User: A tyrosine follows a proline on one helix of the site I am studying, in the N-acetyltransferase domain-containing protein from Neomicrococcus.

The target sequence is: MSDDQFSVHFADHPSRFELRDGDKAIGEARFKDVEVDGQAQRIFYHTVVSEEYGGQGLAGRLAAYALQRAEAENRVVVPVCPYIKAYVAKHPEYQTNSTAAQPRHLELLNSGGK

The starting minibinder, 89 residues long, is: MKNAIKDFFEEFEYMFEEFLEDLKETKDKLSKEFIIELFESFLNSFALTLSSFLSEEEMEEYENNDELKERYKNIAEKFTKEFLEVIKQ

Structure prediction before any mutation:
Amino acid sequence: MSDDQFSVHFADHPSRFELRDGDKAIGEARFKDVEVDGQAQRIFYHTVVSEEYGGQGLAGRLAAYALQRAEAENRVVVPVCPYIKAYVAKHPEYQTNSTAAQPRHLELLNSGGK
Amino acid sequence: MKNAIKDFFEEFEYMFEEFLEDLKETKDKLSKEFIIELFESFLNSFALTLSSFLSEEEMEEYENNDELKERYKNIAEKFTKEFLEVIKQ
């Protein structure tokens, strides 16, 4: 009956959007919220979906959820993760709320905010 | 689609060049463990993007195309060799 088998939830430690099959975690998009030059940014640095679930559009569903949440939370997307970067390049509706990743974003991810 | 897959390969080769340039600029400020995690994430994104762009029919066509599968493998091997060269510096 329902196609609600798959869902996306926020989870912490690390901050991430977790893709689930029922209660089973099958993928995630990890992020870190930072402030750069007075701008609130969300750095996406790791996206994964379990191989056995590939080919079902689930990575795109996860990415769309993650990008929509950043917009709703007034955070500019910084795609360090190449999957998210490629997704934004293919979907123009997310490009105005995205900015290019720079070496300083890698430093922010590594330092835990130092 | 043959052209879509080739465009995807070129896009990832370009993104990898940018990744290495950024890494060279800042790696002295990053832990080796984190640098390795970044590269592993890059390779995972390479595989994930390919599987996400293809319908079931297109994935079947890819799986039956030895030239494209060989090109994917060669690109991933090149990424690994170039990454290892940078972290040895």

How does it sit?

Advisor: Two binder helices and their connecting loop lie across target Pro82 and Tyr83, the strand around target His46, and the helix bearing target Leu106. Every structure and outcome here is computed, and nothing is measured. Changes are always in the binder, as are residues not labelled as the target's.

User: Does p.Met15Ile + p.Ser52Asp weaken the interaction?

Advisor: No, it is predicted to tighten, making this the best design so far. In the first helix, Ile15 keeps methionine's contacts with target Pro82 and Lys85 and adds Ala86. In the second, Ser52 only rests against target Tyr83, whereas Asp52 hydrogen-bonds to it and to the target's Gly60 backbone. Either change could be responsible.

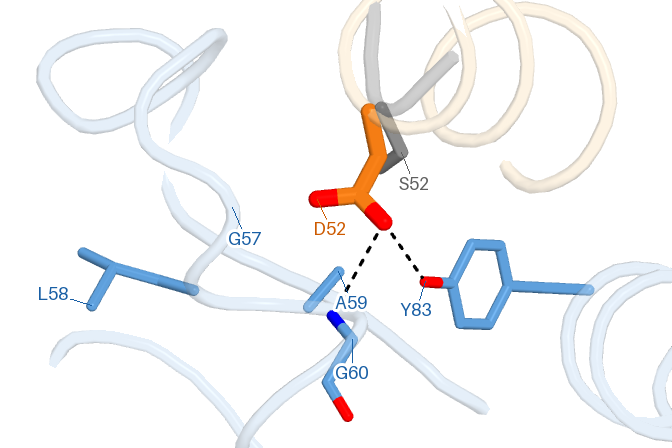
The p.Ser52Asp change near target Gly57, Ala59, Gly60 and Tyr83, with the old side chain gray, the new one orange and target residues blue. The close-ups each come from a single predicted structure, whose polar contacts are dashed; the text counts only contacts that most of the models share.

User: Building on that, is binding preserved with p.Leu30His + p.Ser41Asn?

Advisor: No, predicted binding is reduced, so both are dropped. Asn41 keeps serine's hydrogen bonds to the target strand. In the loop, His30 gains a bond to target Asn110, but neighbouring Ser31 stops bonding to that residue, possibly a poor trade.

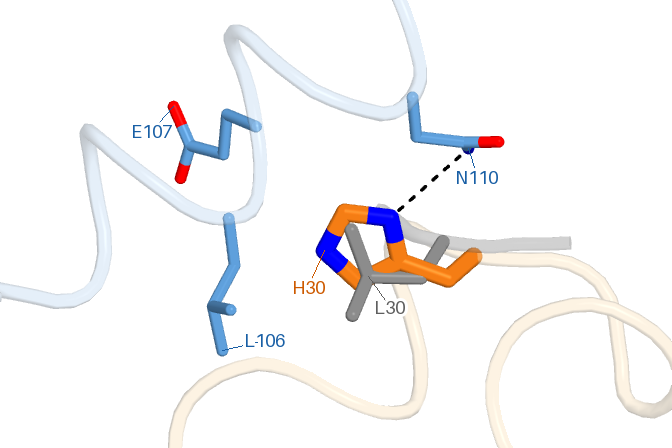
The p.Leu30His change beside target Leu106, Glu107 and Asn110.

User: After p.Asp22Phe + p.Phe42Arg, does it bind more or less avidly?

Advisor: Apparently neither; modelled binding looks unchanged, and neither is kept. Phe22 spreads from target Pro103 onto Ala101, Gln102 and Leu106, and Arg42 bonds to the target's Val80 backbone. Perhaps offsetting this, Ser45 lets go of target Tyr83 and Asp52 of target Gly60.

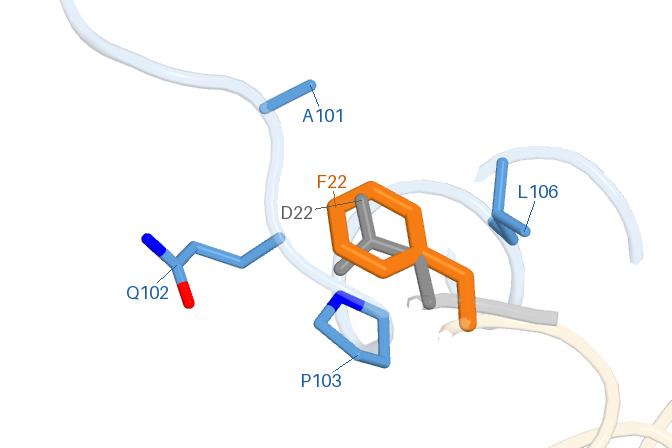
The p.Asp22Phe change beside target Ala101, Gln102, Pro103 and Leu106.

User: Does it bind better with p.Asp22Asn + p.Ser41Glu?

Advisor: Yes, better in the prediction, and both are carried forward. Unlike aspartate, Asn22 can donate a hydrogen bond, and it forms one with the target's Ala101 backbone. The longer Glu41 lies against target Tyr45, His46 and Cys81, keeping the His46 bond and trading a backbone bond at Tyr45 for one at Thr47. Both plausibly help.

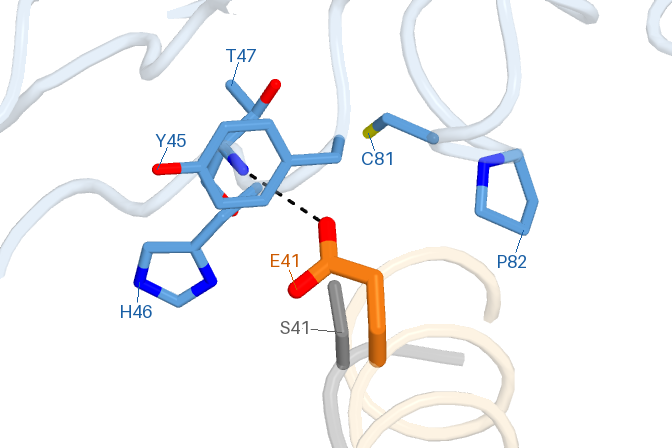
The p.Ser41Glu change beside target Tyr45, His46, Thr47 and Cys81.

User: Could p.Phe8Ile + p.Lys29Arg boost avidity?

Advisor: Yes, a boost is predicted, and this becomes the best design so far. The contacts do not explain it: neither residue at position 8 steadily touches the target, and Arg29 makes the same salt bridge to target Glu107 as lysine.

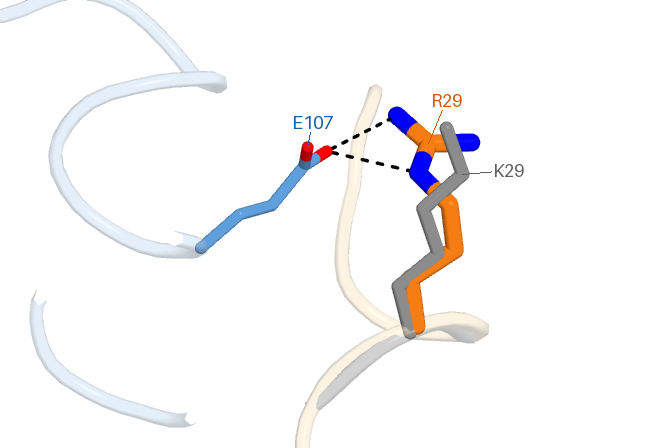
The p.Lys29Arg change beside target Glu107.

User: Does p.Glu11Ala + p.Phe34Ile weaken the interaction?

Advisor: No, the modelled interaction is essentially unaffected, and neither is adopted. Glu11 only grazes target Ala89, so alanine has little to lose. Early in the second helix, Ile34 gives up phenylalanine's contacts with target Leu106 and Leu109, keeping Asn110, so the ring seems dispensable.

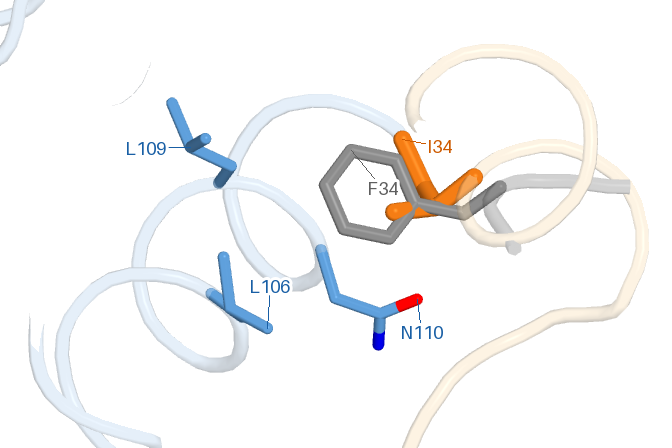
The p.Phe34Ile change near target Leu106, Leu109 and Asn110.

User: Is binding preserved with p.Glu25Lys + p.Thr26Val?

Advisor: Yes, essentially preserved in the prediction, though neither is kept. Position 25 touches target Pro103 with either charge. Val26 loses threonine's hydrogen bond to target Glu107 but keeps its packing against that residue, Pro103 and Leu106, suggesting that shape matters more than the hydroxyl.

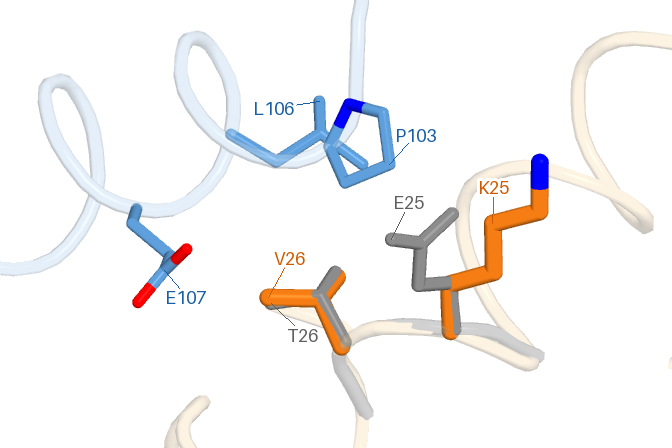
The p.Glu25Lys + p.Thr26Val changes near target Pro103, Leu106 and Glu107.

User: After p.Leu48Asn + p.Asp52Glu, does it bind more or less avidly?

Advisor: Less avidly, the prediction suggests, so both are discarded. Leu48 nestles among target Thr47, Ala59 and Tyr83, where polar asparagine makes scant contact. Glu52, a carbon longer than aspartate, bonds to the backbone of target Gly55 and Gly57 instead of Ala59 and Gly60, and loses the bond to target Tyr83. Either could be costly.

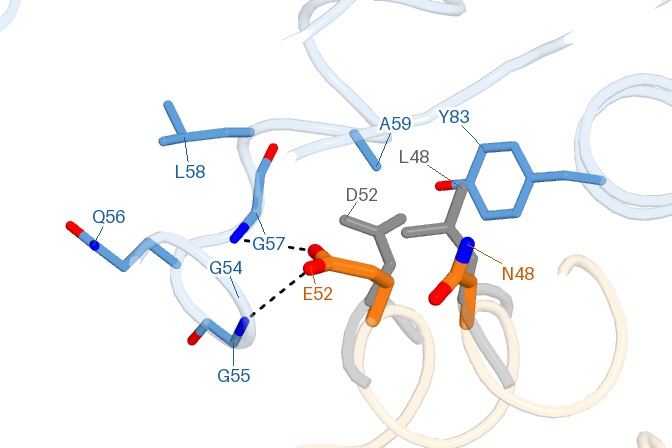
The p.Leu48Asn + p.Asp52Glu changes near target Gly55, Gly57, Ala59 and Tyr83.

User: Does it bind better with p.Ile15Met + p.Arg29Lys?

Advisor: No, predicted binding is about the same, so Ile15 and Arg29 stay. Met15 touches only target Lys85, losing Pro82 and Ala86, while Lys29 keeps the salt bridge. These reversions hint that the earlier gains owe more to their partners, Asp52 and Ile8, though neither is tested alone.

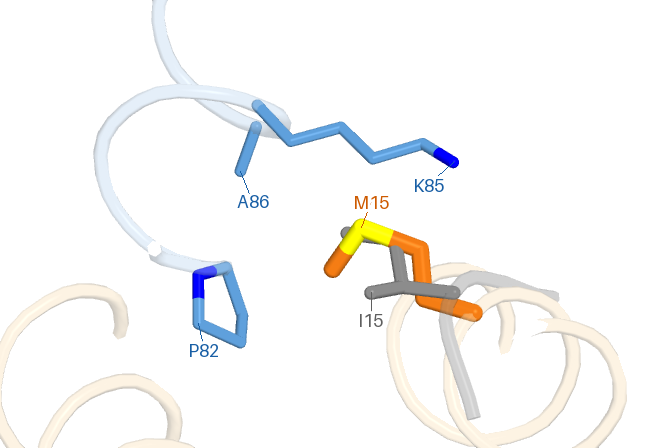
The p.Ile15Met change near target Pro82, Lys85 and Ala86.

User: Could p.Phe34Tyr + p.Ser45Val boost avidity?

Advisor: No, predicted binding falls sharply, and both are rejected. Tyr34 loses contact with target Leu106. In the middle of the second helix, Val45 still touches target Pro82 and Tyr83 but cannot make serine's bond to the Tyr83 backbone. Glu41 and Leu48 also lose contacts, so the branched valine may crowd this spot.

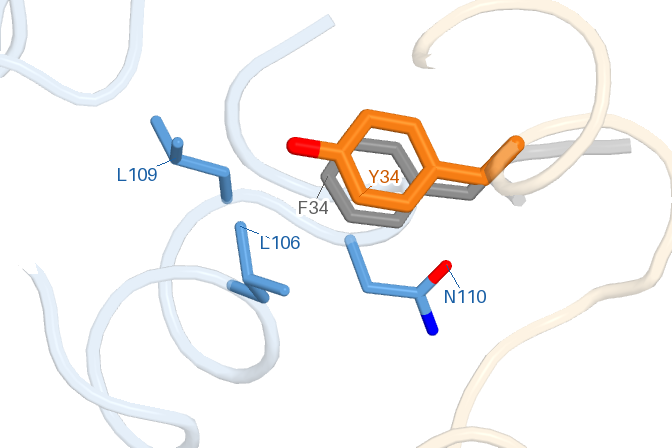
The p.Phe34Tyr change near target Leu106, Leu109 and Asn110.

User: Does p.Asp52Ser + p.Asn65Ser weaken the interaction?

Advisor: No, it is predicted to be essentially unaffected, and the best design so far stands. Position 65, in a loop, has no steady target contact. Ser52 gives up aspartate's backbone bonds but, unlike in the starting design, hydrogen-bonds to target Tyr83, which may be enough.

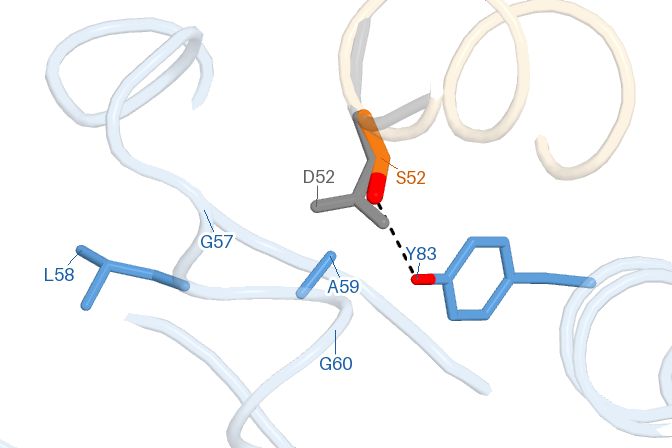
The p.Asp52Ser change near target Gly57, Ala59, Gly60 and Tyr83.

User: Is binding preserved with p.Ser51Gln + p.Asp52Leu?

Advisor: No, it is greatly reduced in the prediction, and neither is kept. Position 51 only brushes the target either way. Leu52 retains contact with target Ala59 but has no polar group for the backbone there or for target Tyr83, making it the likelier cause.

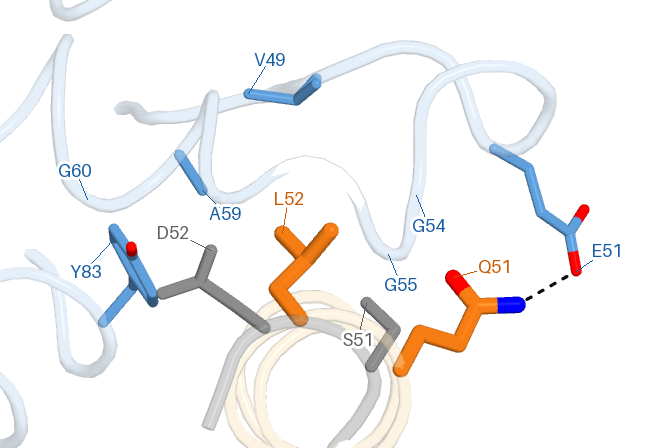
The p.Ser51Gln + p.Asp52Leu changes near target Glu51, Gly55, Ala59 and Tyr83.

User: After p.Thr26Lys + p.Asp52Leu, does it bind more or less avidly?

Advisor: Far less avidly, by prediction, so both are dropped. Lys26 forms a salt bridge with target Glu107 but loses threonine's packing against Leu106. Leu52 again forfeits aspartate's hydrogen bonds, and a second large drop strengthens the case against it.

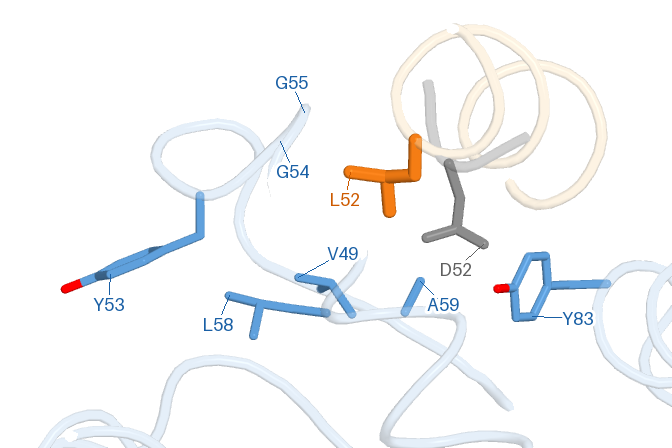
The p.Asp52Leu change near target Leu58, Ala59 and Tyr83.

User: Does it bind better with p.Ile35Met + p.Ala76Val?

Advisor: No, about the same in the model, and neither is adopted. These positions, in the second and fourth helices, have no steady target contact before or after. Ser31 loses its side-chain bond to target Asn110 without evident cost.

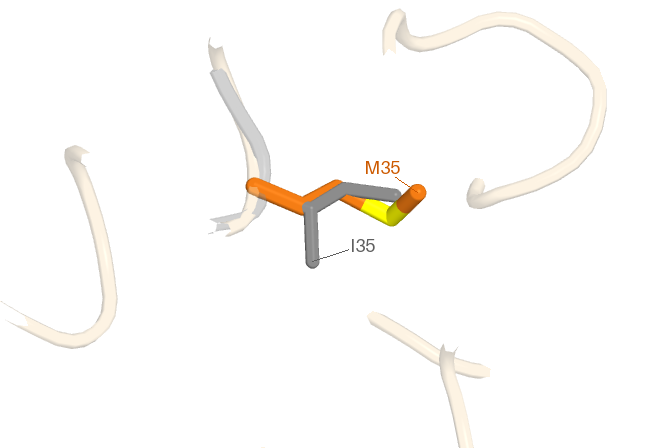
The p.Ile35Met change, with no target residue close enough to be drawn.

User: Could p.Glu41Ala + p.Asp52Leu boost avidity?

Advisor: No, a steep decline is predicted, and both are set aside. Ala41 appears too short to reach the target strand that glutamate grips. Leu52 touches target Ala59 and Tyr83 but bonds to neither. Since the other Leu52 variants also fare badly, alanine's share is unclear.

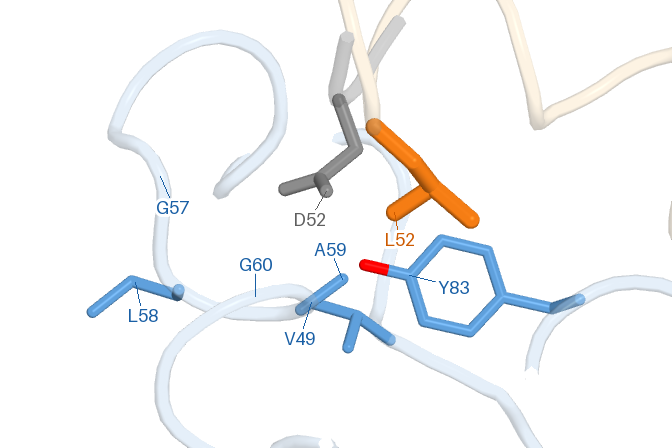
The p.Asp52Leu change near target Gly57, Ala59, Gly60 and Tyr83.

User: Does p.Glu11Phe + p.Phe34His weaken the interaction?

Advisor: No, computed binding is essentially unaffected, and neither is carried forward. Phe11 gains packing against target Lys85, Ala86 and Ala89, while Ile15 loses Ala86. His34 trades contacts with target Leu106 and Leu109 for a hydrogen bond to Asn110. Both positions seem tolerant, though gains and losses may cancel.

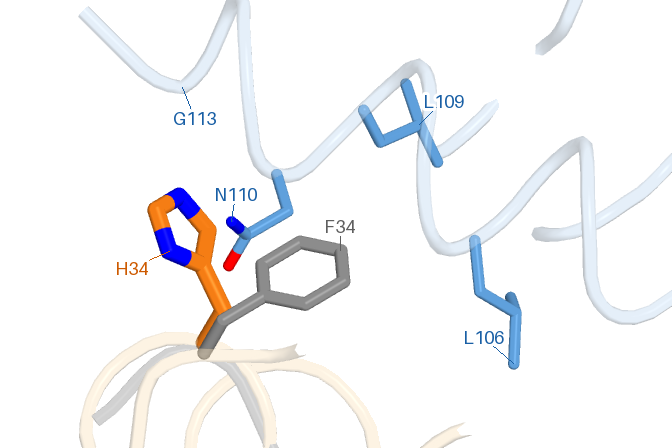
The p.Phe34His change near target Leu106, Leu109 and Asn110.

User: Is binding preserved with p.Asn22Trp + p.Phe53Lys?

Advisor: No, predicted binding is reduced, so both are dropped. Trp22 loses the bond to the target's Ala101 backbone and reaches target Leu106, which Thr26 stops touching. Phe53 covers target Tyr83, Ala86, Tyr87 and Lys90, but Lys53 meets only Tyr87. Losing a ring from that largely nonpolar patch may contribute.

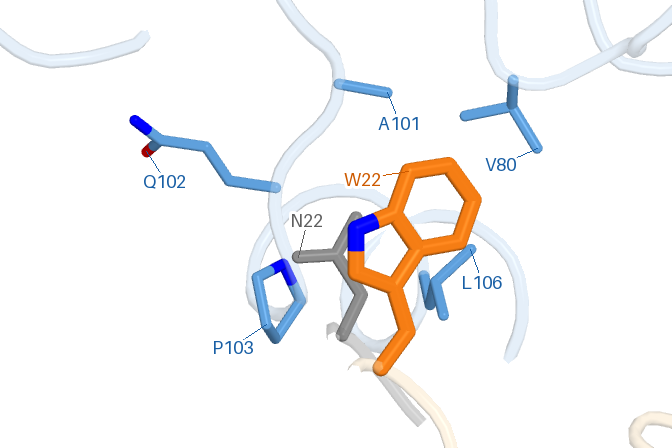
The p.Asn22Trp change near target Ala101, Gln102, Pro103 and Leu106.

User: After p.Leu30Phe + p.Ser45Gln, does it bind more or less avidly?

Advisor: Much less avidly, the model indicates, and neither is kept. Phe30 touches the same target residues as leucine, though nearby Thr26 loses contacts. Gln45 extends to target Thr47 and Cys81, bonding to the Thr47 backbone instead of Tyr83's. As with valine, a side chain larger than serine may fit poorly.

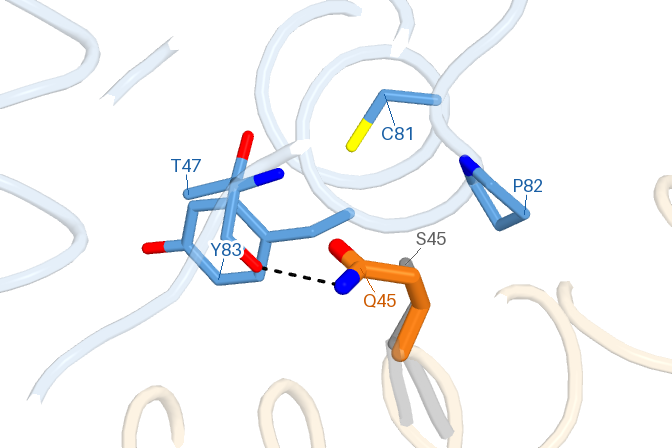
The p.Ser45Gln change beside target Thr47, Cys81, Pro82 and Tyr83.

User: Does it bind better with p.Glu41Gln + p.Asp52Met?

Advisor: No, far worse in the prediction, so both are rejected. Gln41 keeps glutamate's hydrogen bonds but loses packing against target Tyr45 and Cys81. Met52 touches target Ala59, Gly60, Tyr83 and Tyr87 without hydrogen bonding, and Phe53 loses target Tyr83. As with leucine, nonpolar contact seems a poor substitute.

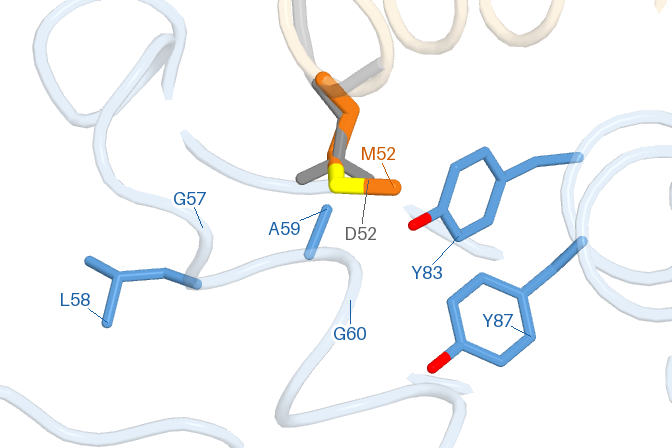
The p.Asp52Met change near target Ala59, Gly60, Tyr83 and Tyr87.

User: Which design is best overall?

Advisor: The one carrying p.Phe8Ile + p.Met15Ile + p.Asp22Asn + p.Lys29Arg + p.Ser41Glu + p.Ser52Asp. It is predicted to bind far better than the starting design, with a confidently modelled interface.

Its sequence is: MKNAIKDIFEEFEYIFEEFLENLKETKDRLSKEFIIELFEEFLNSFALTLSDFLSEEEMEEYENNDELKERYKNIAEKFTKEFLEVIKQ

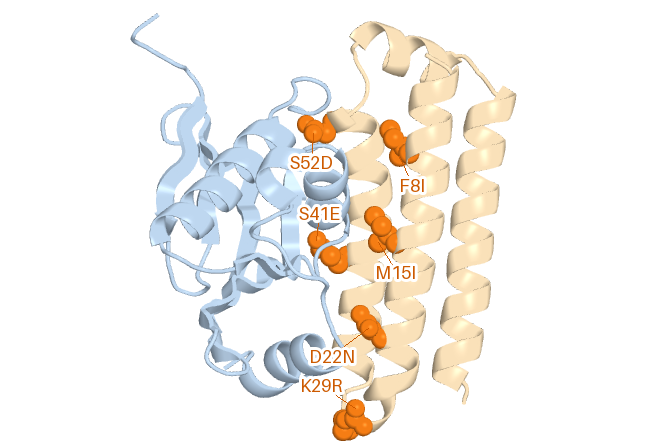
The whole final complex, with the target pale blue, the binder pale orange and side chains that differ from the start as orange spheres.

User: What does this target want from a binder?

Advisor: Changes come in pairs, so single-position preferences are inferences. The predictions most clearly favor small polar residues around target Tyr83: aspartate or serine at 52, hydrogen-bonding to the tyrosine, and serine at 45. Beside them, they favor nonpolar packing from Leu48 and Phe53.

Further out, they favor Glu41 against the target's His46 strand, Asn22 at the target's Ala101 backbone, and Leu30 with Ser31 at target Asn110. Threonine or valine suits 26, and arginine or lysine at 29 pairs with target Glu107. Positions 11, 15, 25 and 34 look more forgiving, and Ile8 accompanies an unexplained gain.

Above all, the predictions argue against leucine or methionine at 52 and valine or glutamine at 45, even where the larger side chain touches more of the target.